The target is an ArsR family transcriptional regulator from Gammaproteobacteria.

Target sequence: MELETVAKVLKELGHPVRLKVYKEITKAGYTGIPVGDIQAKVNIPASTLTHHISALVSAKLVKQRRVGRVLFCAIEYGALEAVIEYLTSECCINEQPTDQ

Starting binder sequence: GNEEEWELIEKVDLEQFKEFLQTADFQKARDRLLRAFERFRNNQSDEAADEFIDALAGLVKAFKEFAKKVAAEEASS

Predicted complex (target, then binder):
Amino acid sequence: MELETVAKVLKELGHPVRLKVYKEITKAGYTGIPVGDIQAKVNIPASTLTHHISALVSAKLVKQRRVGRVLFCAIEYGALEAVIEYLTSECCINEQPTDQ
Amino acid sequence: GNEEEWELIEKVDLEQFKEFLQTADFQKARDRLLRAFERFRNNQSDEAADEFIDALAGLVKAFKEFAKKVAAEEASS
Repeated sequence: MELETVAKVLKELGHPVRLKVYKEITKAGYTGIPVGDIQAKVNIPASTLTHHISALVSAKLVKQRRVGRVLFCAIEYGALEAVIEYLTSECCINEQPTDQ
Repeated sequence: GNEEEWELIEKVDLEQFKEFLQTADFQKARDRLLRAFERFRNNQSDEAADEFIDALAGLVKAFKEFAKKVAAEEASS
């Protein structure tokens, strides 16, 4: 993962409302949470919520799945893990090795 | 909150972002996030989820505060 991509992911999370949406999805765990329940917890207009969820899905931080007539959002770890790993390895190239 | 302050992070270029990664504020927030994420991955309790999200929010807030300092320095020079 490149530095530019890491910065972009952090910028995507730099929306207080979007981070609140991400929080509710994270707390629901692997089973996920219906979009309607997210809206009730975050208390924002439906179109605004749809926009934020779409951004999170596009960044691969959230995935959606349909169960019957209900659309669930669940946390997706791949991009987040890559960002965290990058931040652990790259931030310590300041002329001193971290643990070595 | 002030949405205008959060928009400042969009103006941070890659050289400034590299500077952010060298700050003590970033390093503290990163260390907290690392520990909270590992605990959350191992145990997805409500408490672990709260700590993970609080740590993530702390990192993003540190980024916003860095962006504010950069904007203030540009305005005063």

All structures and binding effects described here came from computation, not from experiment.

The starting binder served as the first template, the best design so far. The first candidate carried F40Y/R41F in its third helix, where Phe40 lay against the target's Thr26 and Tyr77, and Arg41 formed a salt bridge with the target's Glu81. The pair was predicted to weaken binding. Tyr40 hydrogen-bonded to Tyr77 but left Thr26, and Phe41 found no stable partner. The new bond probably could not repay the lost charge pairing.

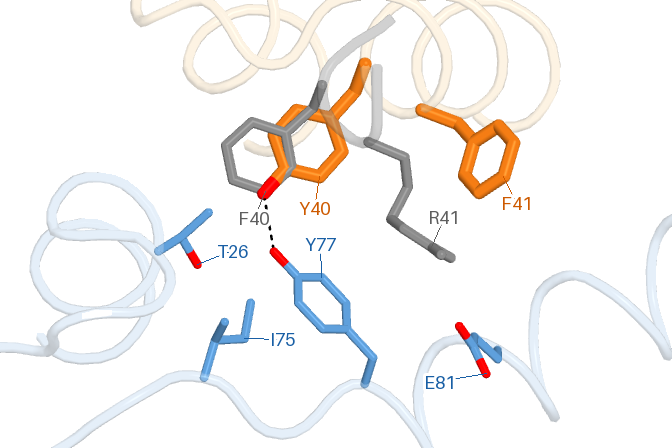
F40Y/R41F near the target's Thr26, Tyr77 and Glu81, with old side chains in gray, new ones in orange and target residues in blue. Only one of the repeated predictions is pictured each time, with dashes for its possible hydrogen bonds; the discussion ignores those that don't recur across predictions.

F17L/L56I changed two hydrophobic binder residues. Phe17, in the second helix, covered the target's Leu3, Val6, Ala7 and Leu10, while Leu56, in the fourth, met the target's Leu13, Leu19 and Tyr22. This candidate was expected to be a weaker binder. Leu17 reached only Leu3 and Ala7, and Ile56 lost Leu19, suggesting that hydrophobicity without the matching shape left gaps.

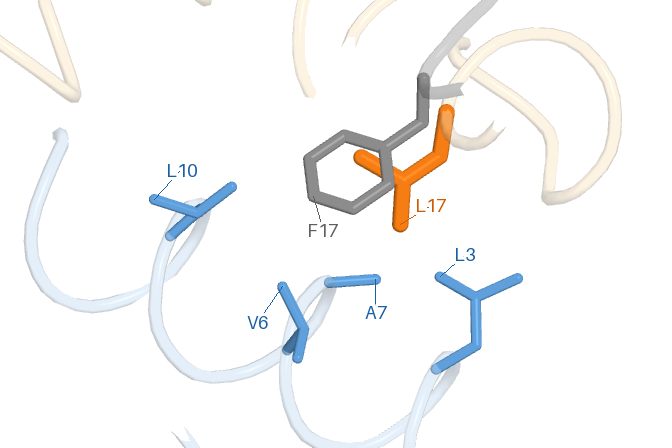
F17L beside the target's Leu3, Val6, Ala7 and Leu10.

F17L/L56F revisited the same two sites, this time with an aromatic ring in place of Leu56. Predicted affinity fell sharply. Phe56 kept the target's Leu13 but traded Leu19 and Tyr22 for Leu80. Since both candidates shared F17L, phenylalanine appeared to suit position 56 less well than isoleucine, perhaps because its rigid ring fitted the space poorly.

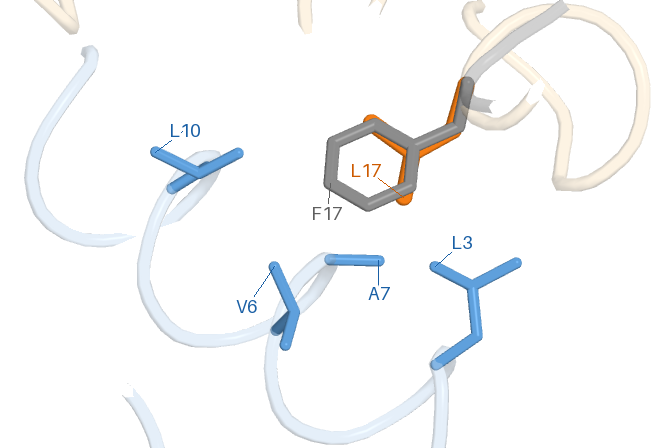
F17L, from the F17L/L56F candidate, with the target's Leu3, Val6, Ala7 and Leu10.

Next came F37L/L56E. The binder's Phe37, in the third helix, spanned the target's Tyr77, Leu80, Glu81 and Ile84, and Leu56 occupied the patch around the target's Leu13. The combination was predicted to be highly damaging. Leu37 fell short of Leu80 and Ile84, while Glu56 hydrogen-bonded to Tyr22 but gave up Leu13 and Leu19. Lost packing and a charge in oily surroundings were both plausible costs.

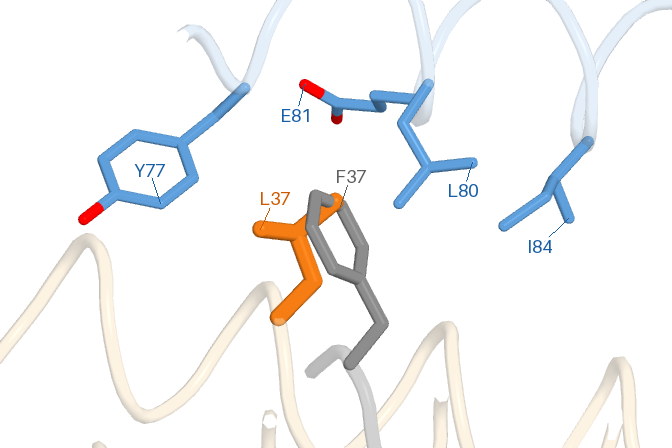
F37L among the target's Tyr77, Leu80, Glu81 and Ile84.

In E10Q/L34S, the residues replaced were Glu10, which rested on the target's Lys11 from the binder's first helix, and Leu34, which touched the target's Thr88 from the third. These substitutions were expected to enhance affinity, and the candidate became the template. Gln10 and the binder's Trp6 now hydrogen-bonded to the backbone of Lys11, whereas Ser34 only grazed the target's Ile84 and Thr88. Glutamine can donate a hydrogen bond where charged glutamate cannot, but either substitution could have supplied the gain.

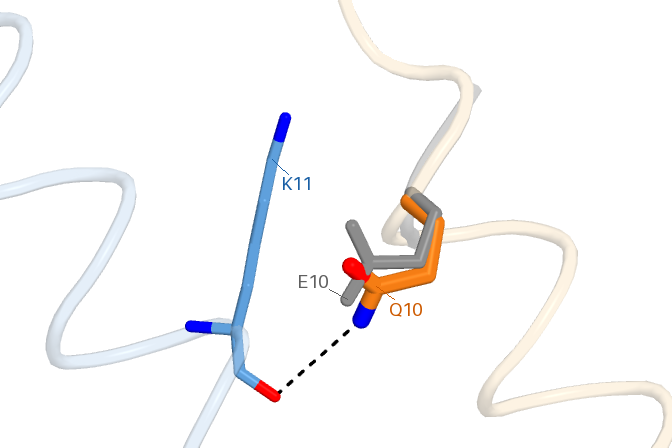
E10Q next to the target's Lys11.

W6N/A57W removed one tryptophan and added another. The binder's Trp6 bonded to the target's Lys11 backbone and lay over Gly14 and His15, while its Ala57 scarcely reached the target's Leu19. The model predicted weaker binding. Asn6 bonded to the His15 backbone instead, and Trp57 settled against the target's Pro16 and Leu19. These additions may not have offset the loss of the broad ring over Gly14.

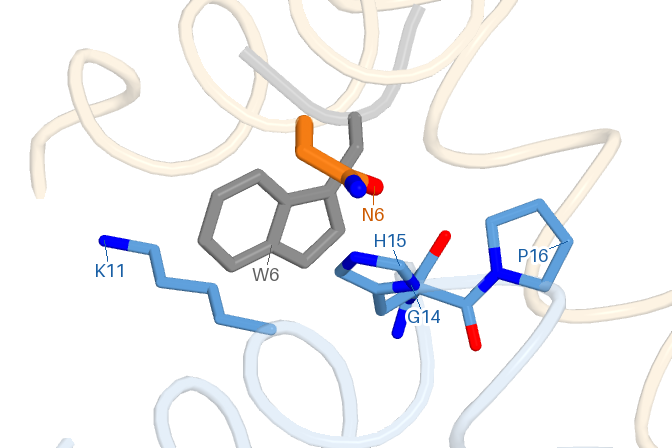
W6N with the target's Lys11, Gly14, His15 and Pro16.

W6Y/I9M/Q44R altered Trp6 again, along with Ile9, which leaned on the target's Lys11, and the binder's loop residue Gln44, which hydrogen-bonded to the target's Tyr77. The set was predicted to be tolerated, with no clear gain, so the template stayed. Tyr6 still covered the target's Gly14 and His15, Met9 shifted to Gly14, and Arg44 bonded to the target's Tyr30 as well as Tyr77. Another aromatic residue seemed able to stand in for Trp6.

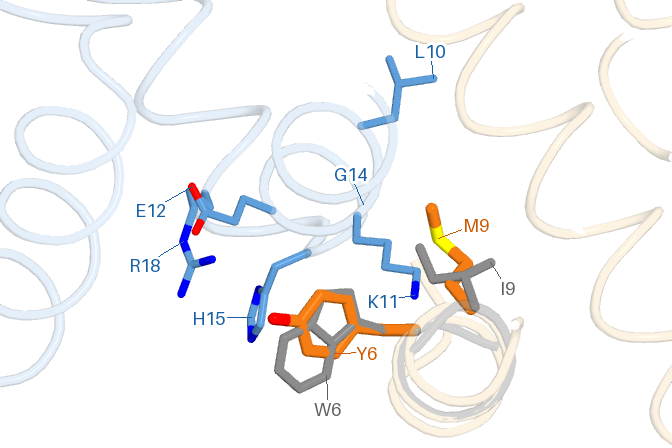
W6Y/I9M near the target's Lys11, Gly14 and His15.

F17Q/I53V replaced Phe17, on the target's N-terminal helix, and Ile53, which reached from the binder's fourth helix to the target's Tyr22, Lys23 and Thr26. A much weaker binder was expected. Gln17 lost the target's Val6 and Leu10, as leucine had, and the shorter Val53 lost Tyr22. A polar amide was probably a poor cover for the nonpolar surface under Phe17.

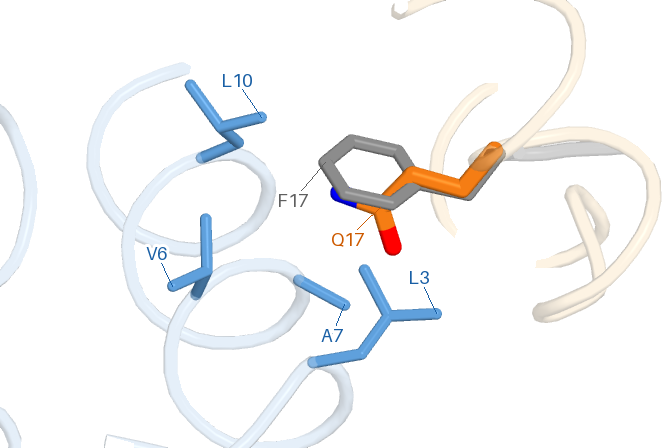
F17Q facing the target's Leu3, Val6, Ala7 and Leu10.

S34L/Q44R restored leucine where the binder's Ser34 skimmed the target's Ile84 and Thr88, and replaced Gln44 at the target's Tyr77. This was expected to reduce affinity. Leu34 regained Thr88, and Arg44 again engaged the target's Tyr30 and Tyr77, so the contacts did not explain the decline. Because Q44R had appeared in a tolerated candidate, suspicion fell on Leu34.

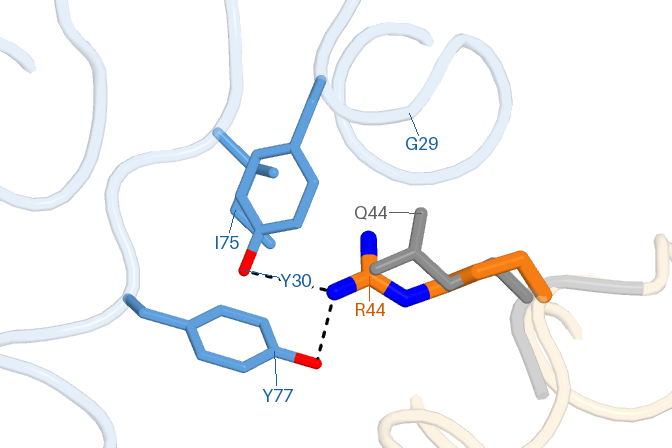
Q44R with the target's Gly29, Tyr30, Ile75 and Tyr77.

F17S/L59Y involved two binder residues that shared the target's Leu10, Phe17 from the second helix and Leu59 from the fourth. The result was predicted to be severely damaging. No reliable binding geometry emerged, so new contacts could not be assigned. Shrinking one side chain to a small polar group while enlarging the other may have disrupted the packing around Leu10.

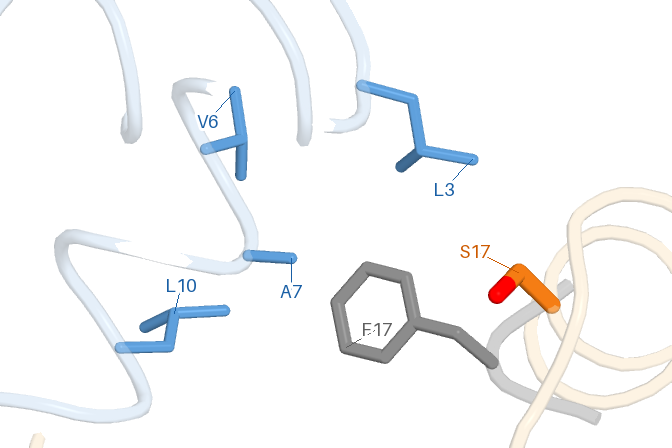
F17S and the target's Leu3, Val6, Ala7 and Leu10.

A49N/L56I/F63Q ran along the binder's fourth helix. Ala49 touched the target's Lys27, Leu56 its Leu13 and Tyr22, and Phe63 its Leu10 and Lys11. Together the substitutions were predicted to weaken binding. Asn49 added a hydrogen bond to the target's Thr26 and Ile56 picked up Leu19, but Gln63 held no lasting contact. Loss of the aromatic cover on Leu10 and Lys11 was a likely contributor.

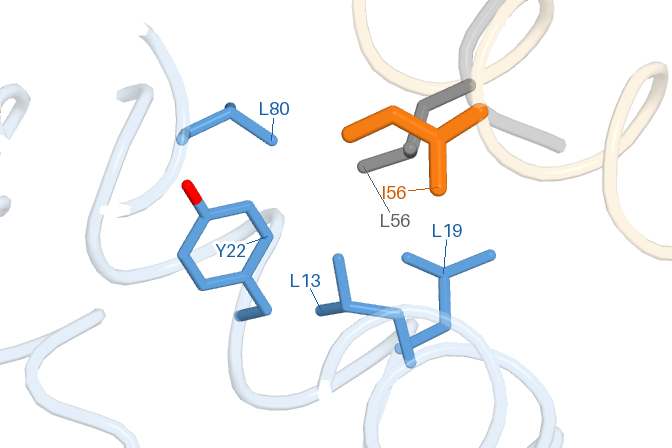
L56I among the target's Leu13, Leu19, Tyr22 and Leu80.

The next candidate was R30Y/L59E. Arg30, in the binder's third helix, bonded to the backbone of the target's Leu87 and lay along Leu87 and Thr88, while Leu59 met the target's Leu10. Affinity was expected to drop. Tyr30 in the binder formed hydrogen bonds to the target's Ile84 and Thr88 and reached Cys91, but Glu59 had almost no contact with Leu10. Placing a carboxylate beside that leucine may have outweighed the new bonds.

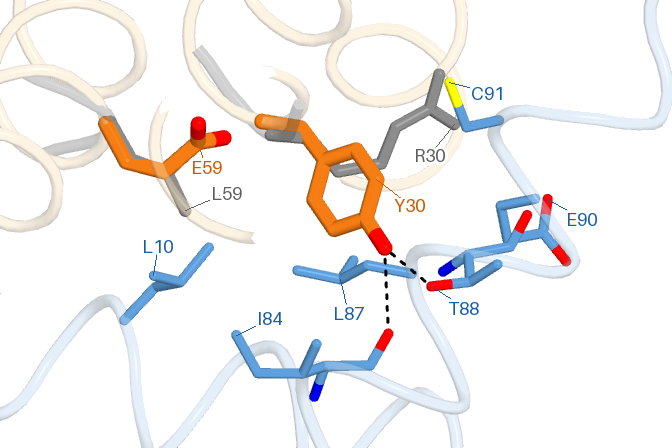
R30Y/L59E with the target's Leu10, Ile84, Leu87, Thr88 and Cys91.

V12E/F17V/K18Y changed the binder's loop residue Val12, whose backbone bonded to the target's Lys11, together with Phe17 and Lys18, which both touched the target's Leu3. This candidate was expected to be a far weaker binder. Glu12 made no steady contact, Val17 missed the target's Val6 and Leu10, and Tyr18 only brushed Leu3. Once more, a smaller residue at position 17 seemed unable to span the patch, though the loop change could also have mattered.

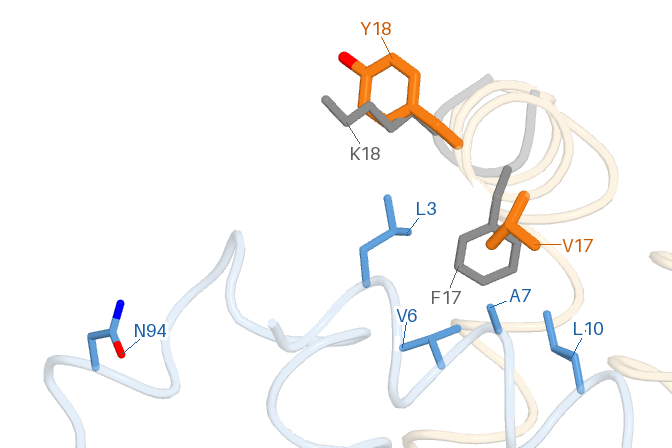
F17V/K18Y near the target's Leu3, Val6, Ala7 and Leu10.

N2W/F52Q paired a substitution at the binder's tip, where Asn2 touched the target's Pro16, with one in the fourth helix, where Phe52 sat among the target's Tyr22, Thr26 and Leu80. The prediction was for reduced affinity. Trp2 lay on the target's His15 and Pro16, but Gln52 only skimmed Thr26, Tyr77 and Leu80. Extra packing at the edge apparently could not replace a central aromatic ring.

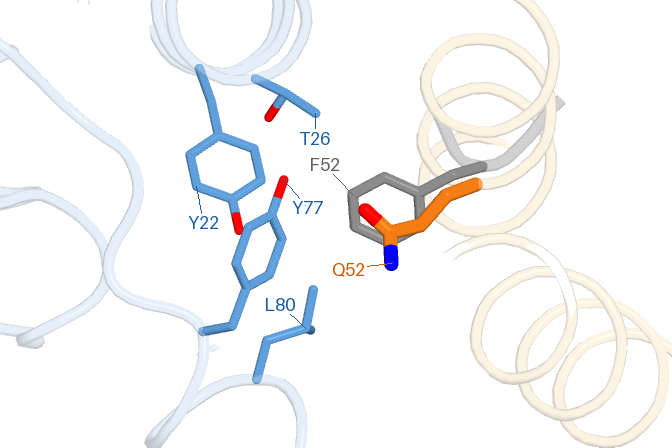
F52Q amid the target's Tyr22, Thr26, Tyr77 and Leu80.

V12A/R41S shortened the binder's Val12, with its backbone bond to the target's Lys11, and Arg41, the partner of the target's Glu81. It was predicted to weaken binding greatly. Neither new residue kept a stable contact, and the binder's Trp6 and Gln10 also lost bonds to Lys11. Although alanine has the same backbone groups, valine's side chain may have helped hold the loop in place. The missing salt bridge was another possible cause.

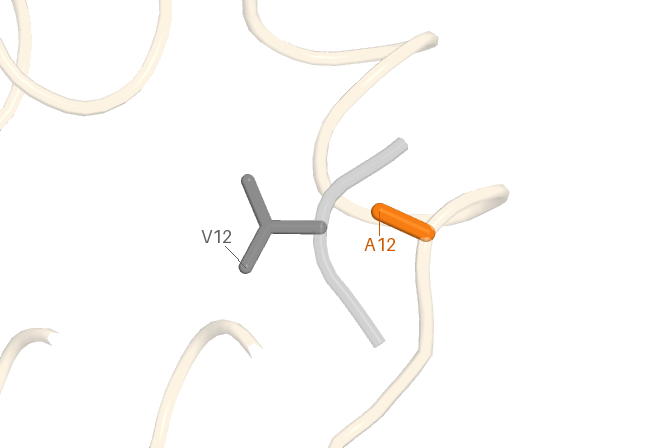
V12A, shown with the old binder laid onto the new pose and no target residue close enough to draw.

Q10L/Q44M/D50N replaced three polar binder residues. Gln10 bonded to the target's Lys11, Gln44 to its Tyr77, and Asp50 formed a salt bridge with its Lys27. Predicted affinity was essentially unchanged, and the template was kept. Leu10 in the binder retained a backbone bond to Lys11, Met44 spread over the target's Gly29, Tyr30 and Tyr77, and Asn50 hardly met Lys27. The lost polar interactions were evidently dispensable or offset by packing.

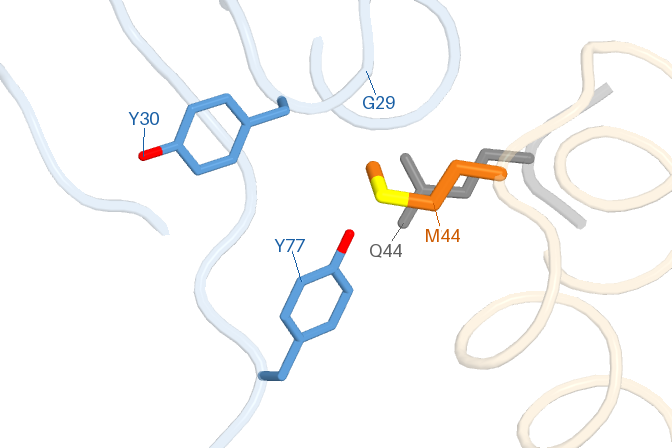
Q44M against the target's Gly29, Tyr30 and Tyr77.

In F40V/V60L/E65R, the binder's Phe40 had touched the target's Thr26 and Tyr77, Val60 had touched its Leu13 and Gly14, and Glu65 had no regular partner. The combination was predicted to be advantageous and became the template. Leu60, in the fourth helix, extended to the target's Leu10 and Leu19. Val40 kept only Tyr77, which the binder's Phe52 now also reached, and Arg65 stayed clear of the target. Better filling of the hydrophobic patch by leucine was a plausible reason, though no substitution was tested alone.

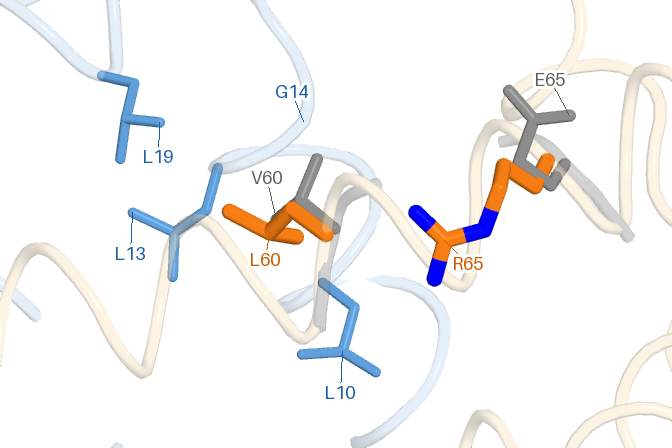
V60L/E65R with the target's Leu10, Leu13, Gly14 and Leu19.

F37Y/L60Y introduced tyrosine at Phe37, on the target's Tyr77, Leu80, Glu81 and Ile84, and at Leu60, on the target's Leu10, Leu13, Gly14 and Leu19. A large loss of affinity was expected. Tyr37 hydrogen-bonded to Glu81 but left Leu80, and Tyr60 bonded to the backbone of Leu10 and Gly14 but left Leu13. The binder's Phe63 also lost its hold on the target. The bulkier, more polar side chains probably disturbed close packing.

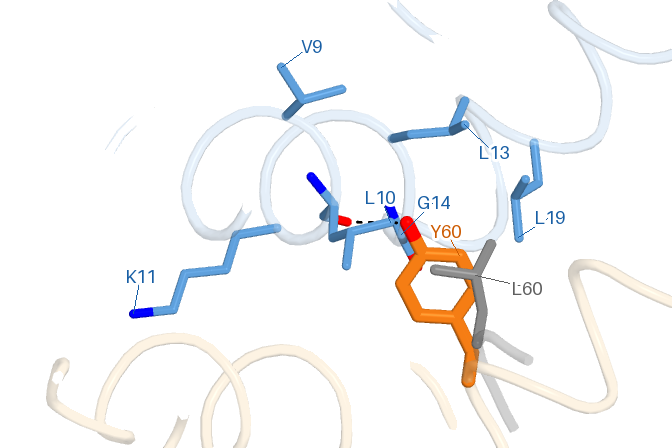
L60Y near the target's Leu10, Leu13, Gly14 and Leu19.

S34L/V40F returned two third-helix positions to their starting residues, replacing Ser34, at the fringe of the target's Ile84 and Thr88, and Val40, on the target's Tyr77. The reversal was predicted to be damaging. Leu34 recovered Thr88 and Phe40 recovered the target's Thr26, but the binder's Phe52 lost Tyr77 and its Gln44 lost the target's Tyr30. Larger side chains here may have kept their neighbors from settling.

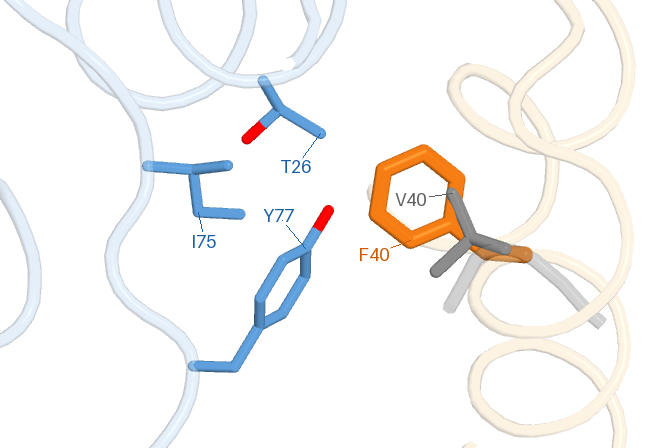
V40F beside the target's Thr26, Ile75 and Tyr77.

The best design overall carried E10Q/L34S/F40V/V60L/E65R. It had a confidently modelled interface and was expected to be a much stronger binder than the starting design.

Final binder sequence: GNEEEWELIQKVDLEQFKEFLQTADFQKARDRLSRAFERVRNNQSDEAADEFIDALAGLLKAFKRFAKKVAAEEASS

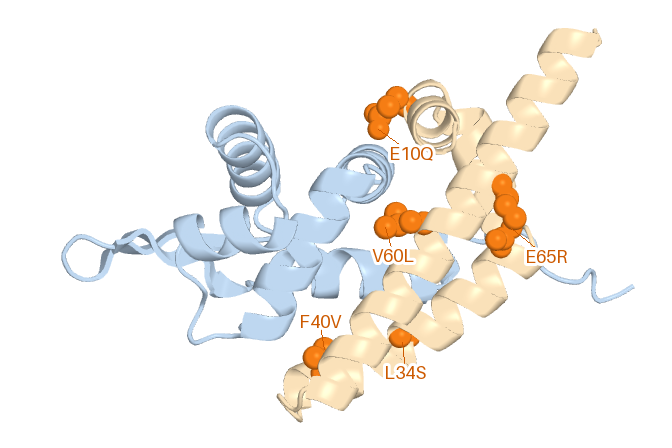
The final complex, with the target in pale blue, the binder in pale orange and side chains that differ from the start as orange spheres.

For this target, the predictions favored closely fitted hydrophobic packing, although every lesson came from combined substitutions. The binder's Phe17 covered the target's Leu3, Val6, Ala7 and Leu10, and every candidate replacing it fared worse. Leucines at binder positions 56, 59 and 60, together with Phe63, suited the surface formed by the target's Leu10, Leu13 and Leu19. The binder's Phe37, Phe52 and Ile53 served the region from the target's Tyr22 and Thr26 to its Tyr77, Leu80 and Ile84.

Around these sites, the predictions favored keeping the binder's Val12 at the target's Lys11 and its Arg41 opposite the target's Glu81, with an aromatic residue at position 6 and small residues at 34 and 40. Binder positions 10, 44 and 50 appeared more forgiving. The changes to avoid were charged or polar groups in the hydrophobic patches, aromatic rings at 56, 59 or 60, and new hydrogen bonds gained at the expense of packing.